# Substitutions in a nanobody against a bacterial 3-keto-disaccharide hydrolase domain

The starting design is a 122-residue nanobody that sets all three CDR loops against helices and loops of its target, a bacterial 3-keto-disaccharide hydrolase domain-containing protein.

Target: MKNNLILALALTILGWSAVMAQPGQRKIPLNSLDGLLPVKAEVSAENYLGKPCIRVVDSGMSTNGLEVARAQIKDLRFHNGSIELELAAKPLSTAGELARGFVGIAFRIADDESRFECIYLRPANGRAEEQVRRNHSVQYYSYPDYPWYRSRKETPGKYESYVDLVAGEWTKVRIEVQGDKARLYVNGATHPTLIVNDLKHGPDLAGALGLWIGYGTDAHFANLVVTPKD

Starting nanobody: EVQLVESGGGLVQPGRSLTLSCAASGFTSRLYQMGWYRQAPGKQRELVAAIIVNFPDYADSVKGRFTISRDNAKNSIYLQMNSLRPEDTALYYCALKPFDDDDYDPFKNAYWGQGTQVTVSS

The two are predicted to dock like this:
């Protein structure tokens, strides 16, 4: 019978090599402007609450209150997989009473930028005293034809939910996308905060990713990790 | 100050068409909804059509007959009313409302025009 110590060493070496097998994963620290394309946005590198990050603010060039602004990731096409990052957002001091710090991810952005899917947060709603506002802490929408107000009219409550959020503080976000399905996880939760079973542009599109903001938002983004699962 | 100036109302026979116009001025928000509401005698004011950016929304009773459109350069909206029926008879109001993400009261914080009468009668 051969020595068990030799077999244990071989398995340990092979096990270590297997940890390196995540091909296609992109780690984007968001600590510089390299590889970012502003779309109707002012984008700058900052240090916010102790974290190197990217700040995104509406440049004032947007005439579309639903698309607004983003920082797009160059040289990345995303279809299915995991999108993980940290984000922090609050209303600009100059924004009106209706600003919520709208912040999230646009994904599968068409090459002509005519359509995308979006999952975003409303940090100012997370601890609001009005229950209706709390219920609107997170949102899915499909640009341009399926905005939040259409979803509320046709399918109340289906594409939004509650999660605890603090405006201006860092929130960890993970979005899992497969076909026409998406799941949002907030702050390391093991159960999804939002489930979408019917992404409106269908299961087959691939496209760019964007660090998305809505109207009147001051947002910071850090530590983006994209893991394709095609 | 916000001002809404409506025009285009009148007396028409059933099956005919009218176009309503509303020009807005004095509003500085970049995110707002404009729309048409109507009130028949003895009834509550009801939505006819609204538009946020380029996304129209219609009352079920007017779908397929009425079309709302927006001219952003003129801060104006239009309502094309085809195949008019006697039950479309009402005072038609233009409204401008700040886009309120969480408020589901359609009349809260709205600005209203004076109204333009539409009468559909044989």
């Amino acid at each position: 019978m051969k020595n068990n110590l030799i077999l244990a060493l071989a398995l340990t070496i092979l096990g270590w090599s297997a940890v390196m097998a995540q091909p296609g994963q992109r780690k984007i620290p968001l600590n510089s402007l390299d590889g970012l394309l502003p779309v109707k946005a002012e984008v700058s590198a900052e240090n916010y609450l102790g974290k190197p990050c990217i700040r995104v603010v509406d440049s004032g060039m947007s005439t579309n209150g639903l698309e607004v602004a983003r920082a797009q990731i160059k040289d990345l096409r995303f279809h299915n997989g995991s999108i993980e990052l940290e984000l922090a957002a609050k209303p600009l001091s100059t924004a009106g009473e209706l600003a919520r710090g709208f912040v999230g991810i646009a994904f599968r952005i068409a090459d002509d930028e005519s359509r995308f899917e979006c999952i975003y947060l409303r940090p100012a709603n997370g601890r609001a005293e009005e229950q209706v506002r709390r219920n609107h802490s997170v949102q899915y929408y499909s640009y341009p034809d399926y905005p939040w107000y259409r979803s509320r009219k046709e399918t109340p409550g289906k594409y939004e939910s509650y999660v605890d959020l603090v405006a201006g503080e860092w929130t960890k976000v993970r979005i899992e996308v497969q076909g026409d399905k998406a799941r949002l996880y907030v702050n390391g939760a093991t159960h999804p905060t939002l489930i979408v079973n019917d992404l409106k542009h269908g299961p087959d599109l691939a496209g760019a990713l964007g660090l998305w903001i809505g109207y009147g938002t001051d947002a910071h983004f850090a530590n983006l990790v994209v893991t394709p699962k095609d | 100050e916000v001002q809404l100036v409506e025009s285009g109302g009148g007396l028409v026979q059933p099956g005919r068409s009218l176009t309503l116009s509303c020009a807005a001025s004095g509003f500085t928000s970049r995110l707002y909804q404009m729309g048409w509401y109507r009130q028949a005698p003895g009834k509550q004011r009801e939505l006819v059509a609204a538009i946020i950016v380029n996304f129209p929304d219609y009352a079920d009773s007017v779908k397929g007959r009425f079309t709302i459109s927006r001219d952003n350069a003129k801060n104006s909206i239009y309502l094309q009313m085809n195949s008019l029926r006697p039950e479309d008879t009402a005072l038609y109001y233009c409204a401008l409302k700040p886009f309120d993400d969480d408020d589901y009261d359609p009349f809260k914080n709205a600005y209203w025009g004076q109204g333009t009468q539409v009468t559909v009668s044989s």

Numbering is sequential along each chain, not by an antibody scheme. CDR1 rests on target Tyr215, CDR2 lies along target Tyr149 and Lys153, and CDR3 reaches target Trp148 and a cluster of arginines. All structures and outcomes here are computed predictions about the interface, not measurements. Each design is made from and compared with the template, the best design so far.

## Asp102→Tyr

Is Asp102→Tyr in the binder's CDR3 deleterious to binding?

Result: Yes, it is predicted to be deleterious. Asp102 forms salt bridges with target Arg100 and Arg133 and hydrogen bonds with target Asn125 and His136. The tyrosine design cannot be placed reliably, but losing a negative charge between arginines is a plausible cause.

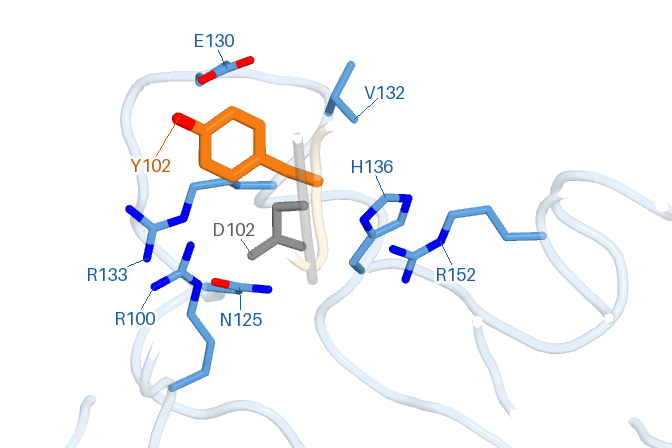
Asp102→Tyr, with the old side chain gray, the new one orange, and target residues including Arg100, Arg133 and His136 blue. Here and below, any dashes link polar atoms that lie close in one sampled model; the description keeps to bonds found in a majority of the models.

## Asp101→Asn

With Asp101→Asn in CDR3, would you call the binder stronger or weaker?

Result: Weaker, by prediction. Asp101 pairs with target Arg122 and lies against target Phe102 and Trp148. Asparagine keeps the shape without the charge, which suggests that the salt bridge matters, although the new pose is too uncertain to confirm this.

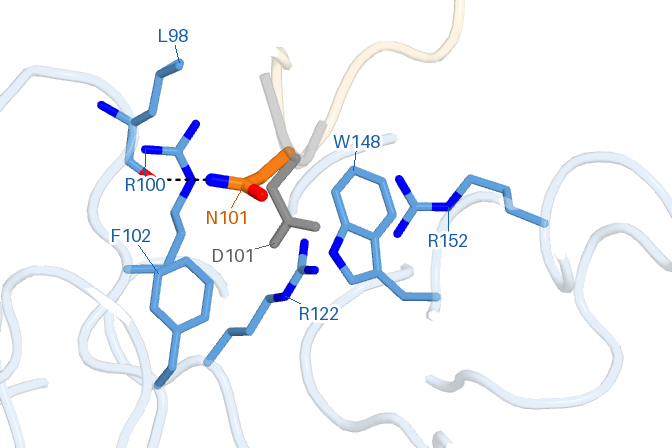
Asp101→Asn near target Phe102, Arg122 and Trp148.

## Asn54→Asp and Phe55→Tyr

What do Asn54→Asp and Phe55→Tyr, together in CDR2, do to the interaction?

Result: They tighten the modelled interaction, and both enter the template. Position 54 has no steady target contact before or after. Phe55 lies on target Tyr149 and hydrogen-bonds to it through the backbone. Tyr55 keeps the packing without that bond, extends to target Arg150 and hydrogen-bonds to target Glu154. Elsewhere, binder Arg30 loses its bond to the backbone of target Ser62.

The added hydroxyl offers an attractive explanation, but neither substitution is tested alone, so the credit belongs to the pair.

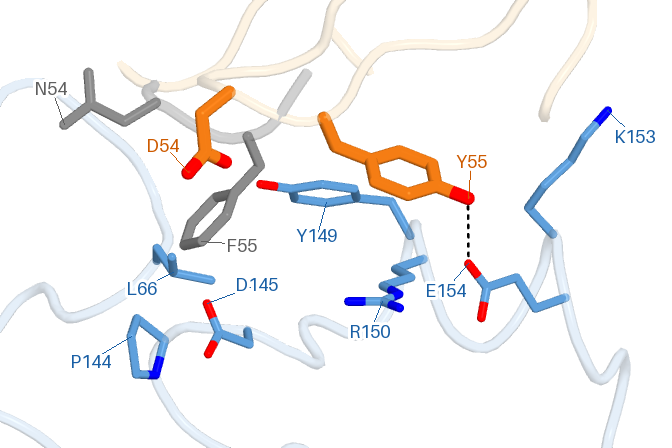
Asn54→Asp and Phe55→Tyr near target Asp145, Tyr149, Arg150 and Glu154.

## Asp101→Trp and Asp102→Tyr

Could you tell me whether Asp101→Trp with Asp102→Tyr tends to improve or spoil binding?

Result: The pair is predicted to spoil it badly. These CDR3 aspartates supply salt bridges to target Arg100, Arg122 and Arg133. No dependable pose emerges with the replacements, and two bulky, neutral rings probably suit this positive patch poorly.

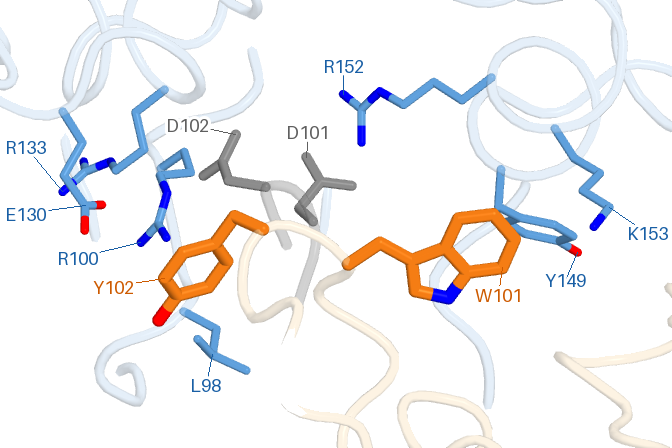
Asp101→Trp and Asp102→Tyr, overlaid on the template's pose, near target Arg100, Arg133 and Arg152.

## Val53→Asp

What's the likely effect of Val53→Asp in CDR2?

Result: Likely a loss in predicted binding. Val53 only grazes target Asn64 and Tyr149, whereas aspartate settles against Asn64 and hydrogen-bonds to the target backbone at Gly65 and Leu66. However, binder Tyr55 loses its bond to target Glu154, and binder Asp100 loses a salt bridge that it makes with target Arg100 in this template. Those losses may outweigh the local gains.

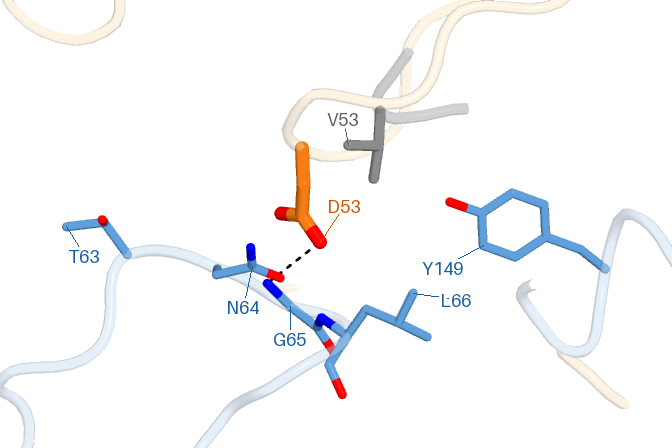
Val53→Asp near target Asn64, Gly65, Leu66 and Tyr149.

## Asp100→Glu

Is Asp100→Glu in CDR3 deleterious to binding?

Result: Yes, the prediction is unfavorable. Asp100 rests on target Leu98 and pairs with target Arg100. Glutamate loses that salt bridge and merely brushes target Leu98, Phe102 and Trp148. The charge is unchanged, so the extra methylene probably carries the carboxylate out of position.

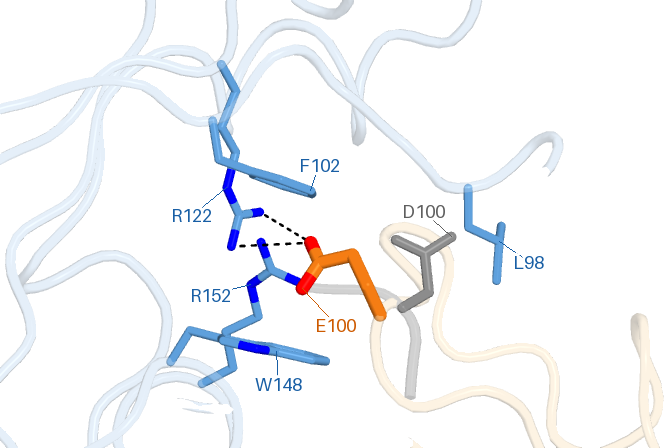
Asp100→Glu, with the template overlaid on the new pose, near target Leu98, Phe102 and Trp148.

## Val53→Asn

If Val53→Asn is made in CDR2, is the binder stronger or weaker?

Result: Stronger, as computed, and Asn53 joins the template. Valine's glancing contacts give way to a hydrogen bond with target Tyr149, although binder Leu31 comes off target Gly65. Since the similarly sized aspartate fares worse, a neutral amide may be able to bond here with less disturbance to other polar contacts.

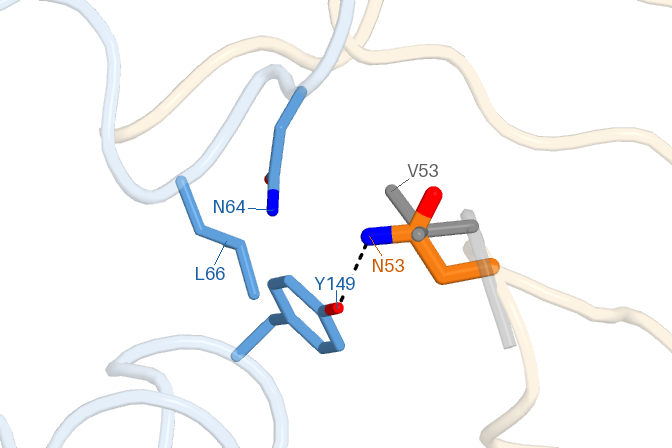
Val53→Asn near target Asn64, Leu66 and Tyr149.

## Asp102→Tyr with Asn53 in place

What does Asp102→Tyr do to the interaction on this template?

Result: It loosens the predicted interaction. Tyrosine lies against target Glu130, Arg133 and His136 and hydrogen-bonds to Glu130. It gives up aspartate's salt bridges to target Arg100 and Arg133, and binder Asp101 loses a hydrogen bond to target Trp148. The new packing apparently cannot replace the charge pairing.

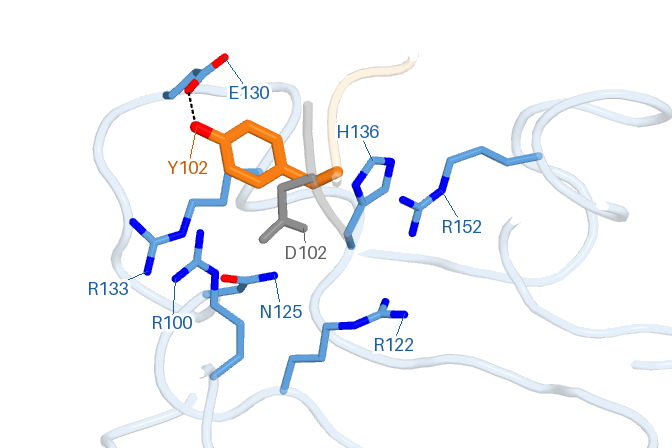
Asp102→Tyr near target Arg100, Glu130, Arg133 and His136.

## Arg30→Phe

Would you say Arg30→Phe in CDR1 tends to improve or spoil binding?

Result: It seems to do neither in the model, so the template keeps Arg30. The arginine only skims target Tyr215 at this stage, while phenylalanine sits against target Asp58, Ser62 and Tyr215. The contacts do not explain why this extra packing brings no gain.

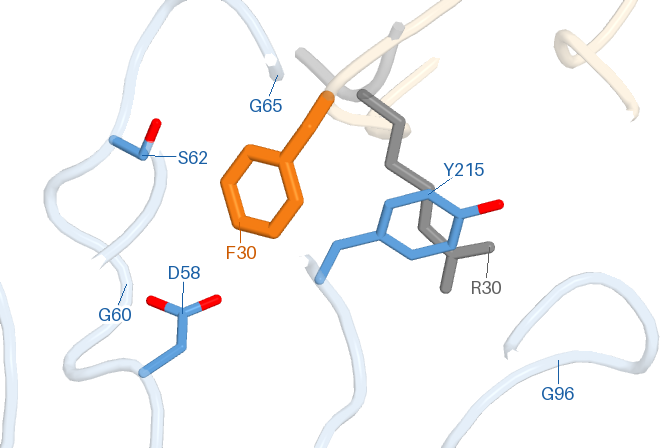
Arg30→Phe near target Asp58, Ser62 and Tyr215.

## Tyr55→Glu

What effect is Tyr55→Glu in CDR2 likely to have?

Result: A large loss in binding is predicted. Tyr55 covers target Tyr149 and Arg150 and bonds to target Glu154. The glutamate design has no trustworthy pose, but it removes the ring and could put a negative charge beside Glu154, both plausible penalties.

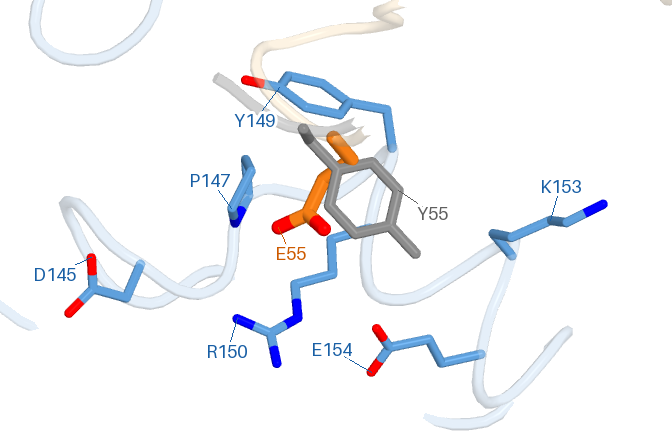
Tyr55→Glu, overlaid on the template's pose, near target Tyr149, Arg150 and Glu154.

## Asp57→Trp

Is Asp57→Trp in CDR2 deleterious to binding?

Result: No, it is predicted to be neutral, and Asp57 stays. A salt bridge with target Lys153 is exchanged for packing against the same residue. Lysine offers both a charged tip and a hydrocarbon stem, so the two interactions may be worth about the same.

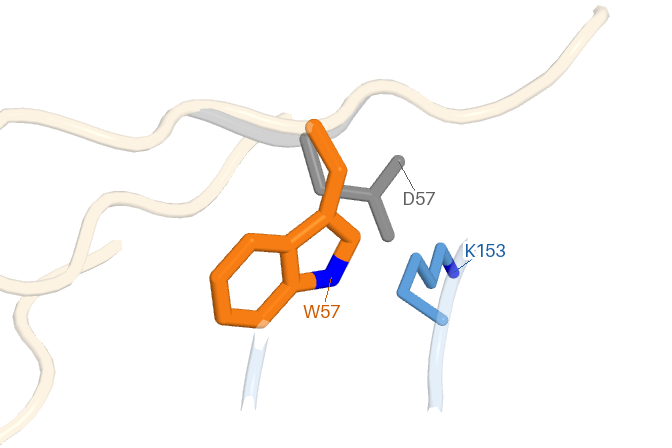
Asp57→Trp beside target Lys153.

## Phe99→Tyr

Would Phe99→Tyr in CDR3 make a stronger or weaker binder?

Result: Stronger, by prediction, and Tyr99 is carried forward. In the template, Phe99 lies against target Tyr149. Tyrosine contacts both target Trp148 and Tyr149 and hydrogen-bonds to target Arg152, so it probably helps by adding a polar anchor while keeping the ring.

The gain comes despite changes nearby. Binder Asp100 loses its salt bridge to target Arg100, binder Asp102 loses its bond to target Asn125, and binder Asp101 trades its backbone bond to target Arg152 for packing. Binder Asp54 also comes close to the like-charged target Asp145.

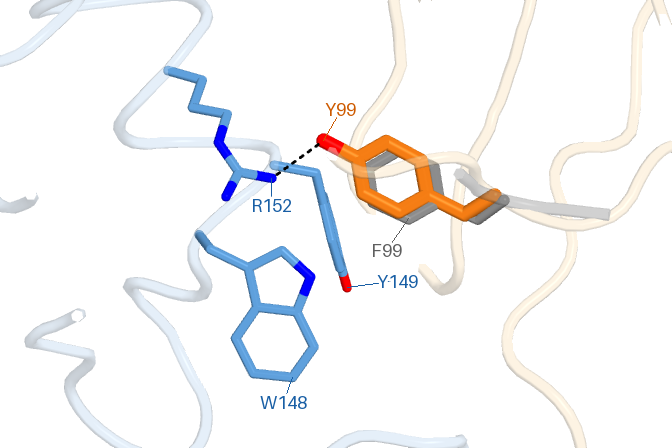
Phe99→Tyr near target Trp148, Tyr149 and Arg152.

## Asp100→Glu with Tyr99 in place

What does Asp100→Glu do to the interaction now?

Result: It greatly loosens the modelled interaction. The side chain leaves target Leu98 for target Phe102 and Trp148, hydrogen-bonding to the latter. Meanwhile, binder Leu31 loses contact with target Tyr149, and binder Asn53 loses a bond to the backbone of target Asn64. Asp100 has no salt bridge to lose here, which suggests that the longer side chain itself fits poorly.

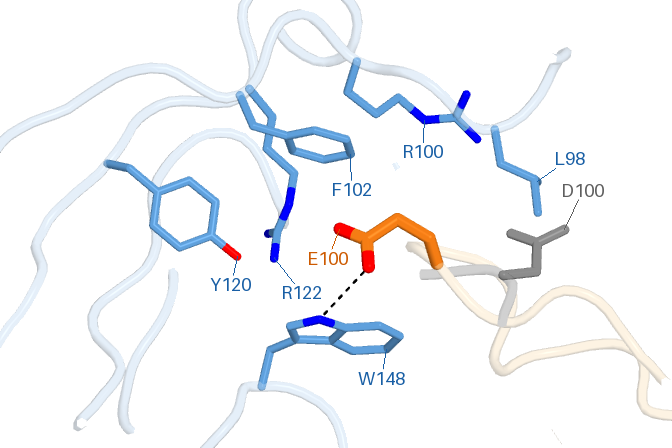
Asp100→Glu near target Leu98, Phe102 and Trp148.

## Asp100→Glu and Asp102→Tyr

Could you say whether combining Asp100→Glu and Asp102→Tyr tends to improve or spoil binding?

Result: It is expected to spoil binding severely. Glu100 touches target Leu98 and Tyr215, but Tyr102 makes only faint contacts where aspartate holds target Arg100, Arg133 and His136. The nanobody shifts, and binder Asn53 and Tyr99 lose their bonds to target Asn64 and Arg152, respectively. A salt bridge gained between binder Arg30 and target Asp58 apparently cannot compensate.

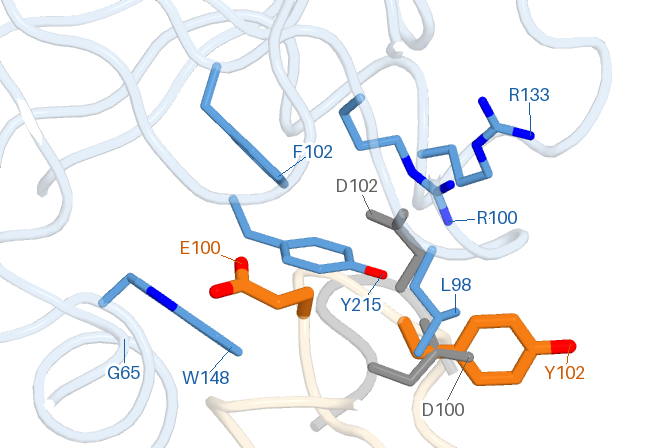
Asp100→Glu and Asp102→Tyr near target Leu98, Arg100, Arg133 and Tyr215.

## Asp102→Tyr with Tyr99 in place

What's the likely effect of Asp102→Tyr alone on this template?

Result: Likely a large loss in computed binding. Tyrosine rests on target Glu130 and Arg133, without aspartate's links to target Arg100 and His136. Binder Asp101 picks up target Arg100 and Asn125 but abandons its salt bridge with target Arg152, and binder Asn53 loses its bond to target Asn64. One aspartate seemingly cannot do the work of two.

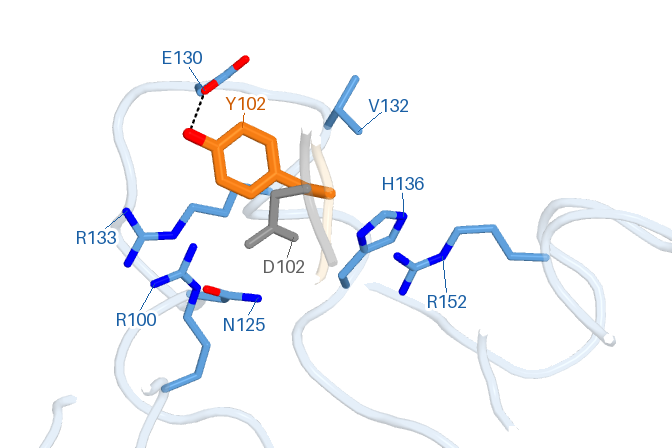
Asp102→Tyr near target Arg100, Glu130, Arg133 and Arg152.

## Tyr99→Asp and Asp102→Tyr

Is Tyr99→Asp together with Asp102→Tyr deleterious to binding?

Result: Yes, strongly so in the prediction. Position 99 leaves target Trp148, Tyr149 and Arg152 for target Leu98, while Tyr102 loses the aspartate's contacts and scarcely reaches target Glu130. The whole pose moves. The loop's net charge is unchanged, so the placement of the acid and the ring appears to be what counts.

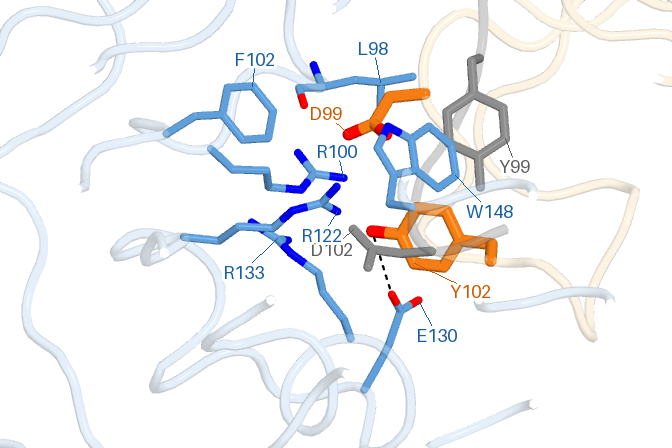
Tyr99→Asp and Asp102→Tyr near target Leu98, Arg100, Glu130 and Trp148.

## What the target wants from a binder

The best design carries Val53→Asn, Asn54→Asp, Phe55→Tyr and Phe99→Tyr. It is predicted to bind far better than the starting design, and its interface is modelled with confidence.

Final nanobody: EVQLVESGGGLVQPGRSLTLSCAASGFTSRLYQMGWYRQAPGKQRELVAAIINDYPDYADSVKGRFTISRDNAKNSIYLQMNSLRPEDTALYYCALKPYDDDDYDPFKNAYWGQGTQVTVSS

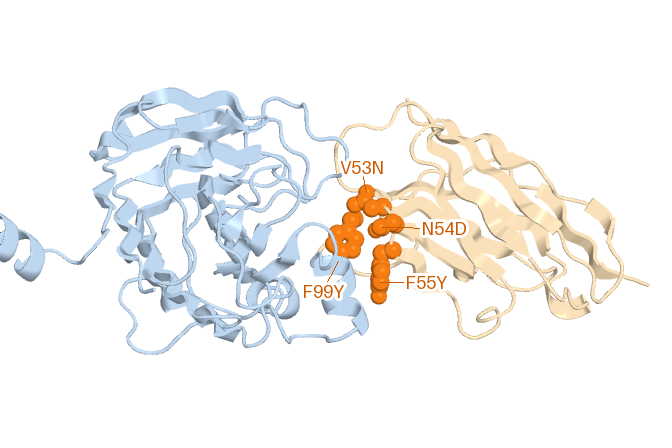
The final complex, with the target pale blue, the binder pale orange and the substituted side chains as orange spheres.

The predictions favor short acidic side chains at binder positions 100 to 102. Asp100 fits against target Leu98, Asp101 pairs with target Arg122 and Arg152, and Asp102 engages target Arg100, Arg133 and His136.

Along the target helix bearing Tyr149, they favor rings that can also hydrogen-bond: binder Tyr99 and Tyr55, the latter introduced alongside Asp54, whose own contribution is unknown. A neutral amide suits binder position 53. Positions 30 and 57 look more tolerant, each accepting an aromatic residue with little change.

The predictions argue against removing the charge at binder position 101 or 102, lengthening Asp100, or placing an acid at 53 or 55. They favor modest additions that leave the main charge pairs and aromatic packing in place.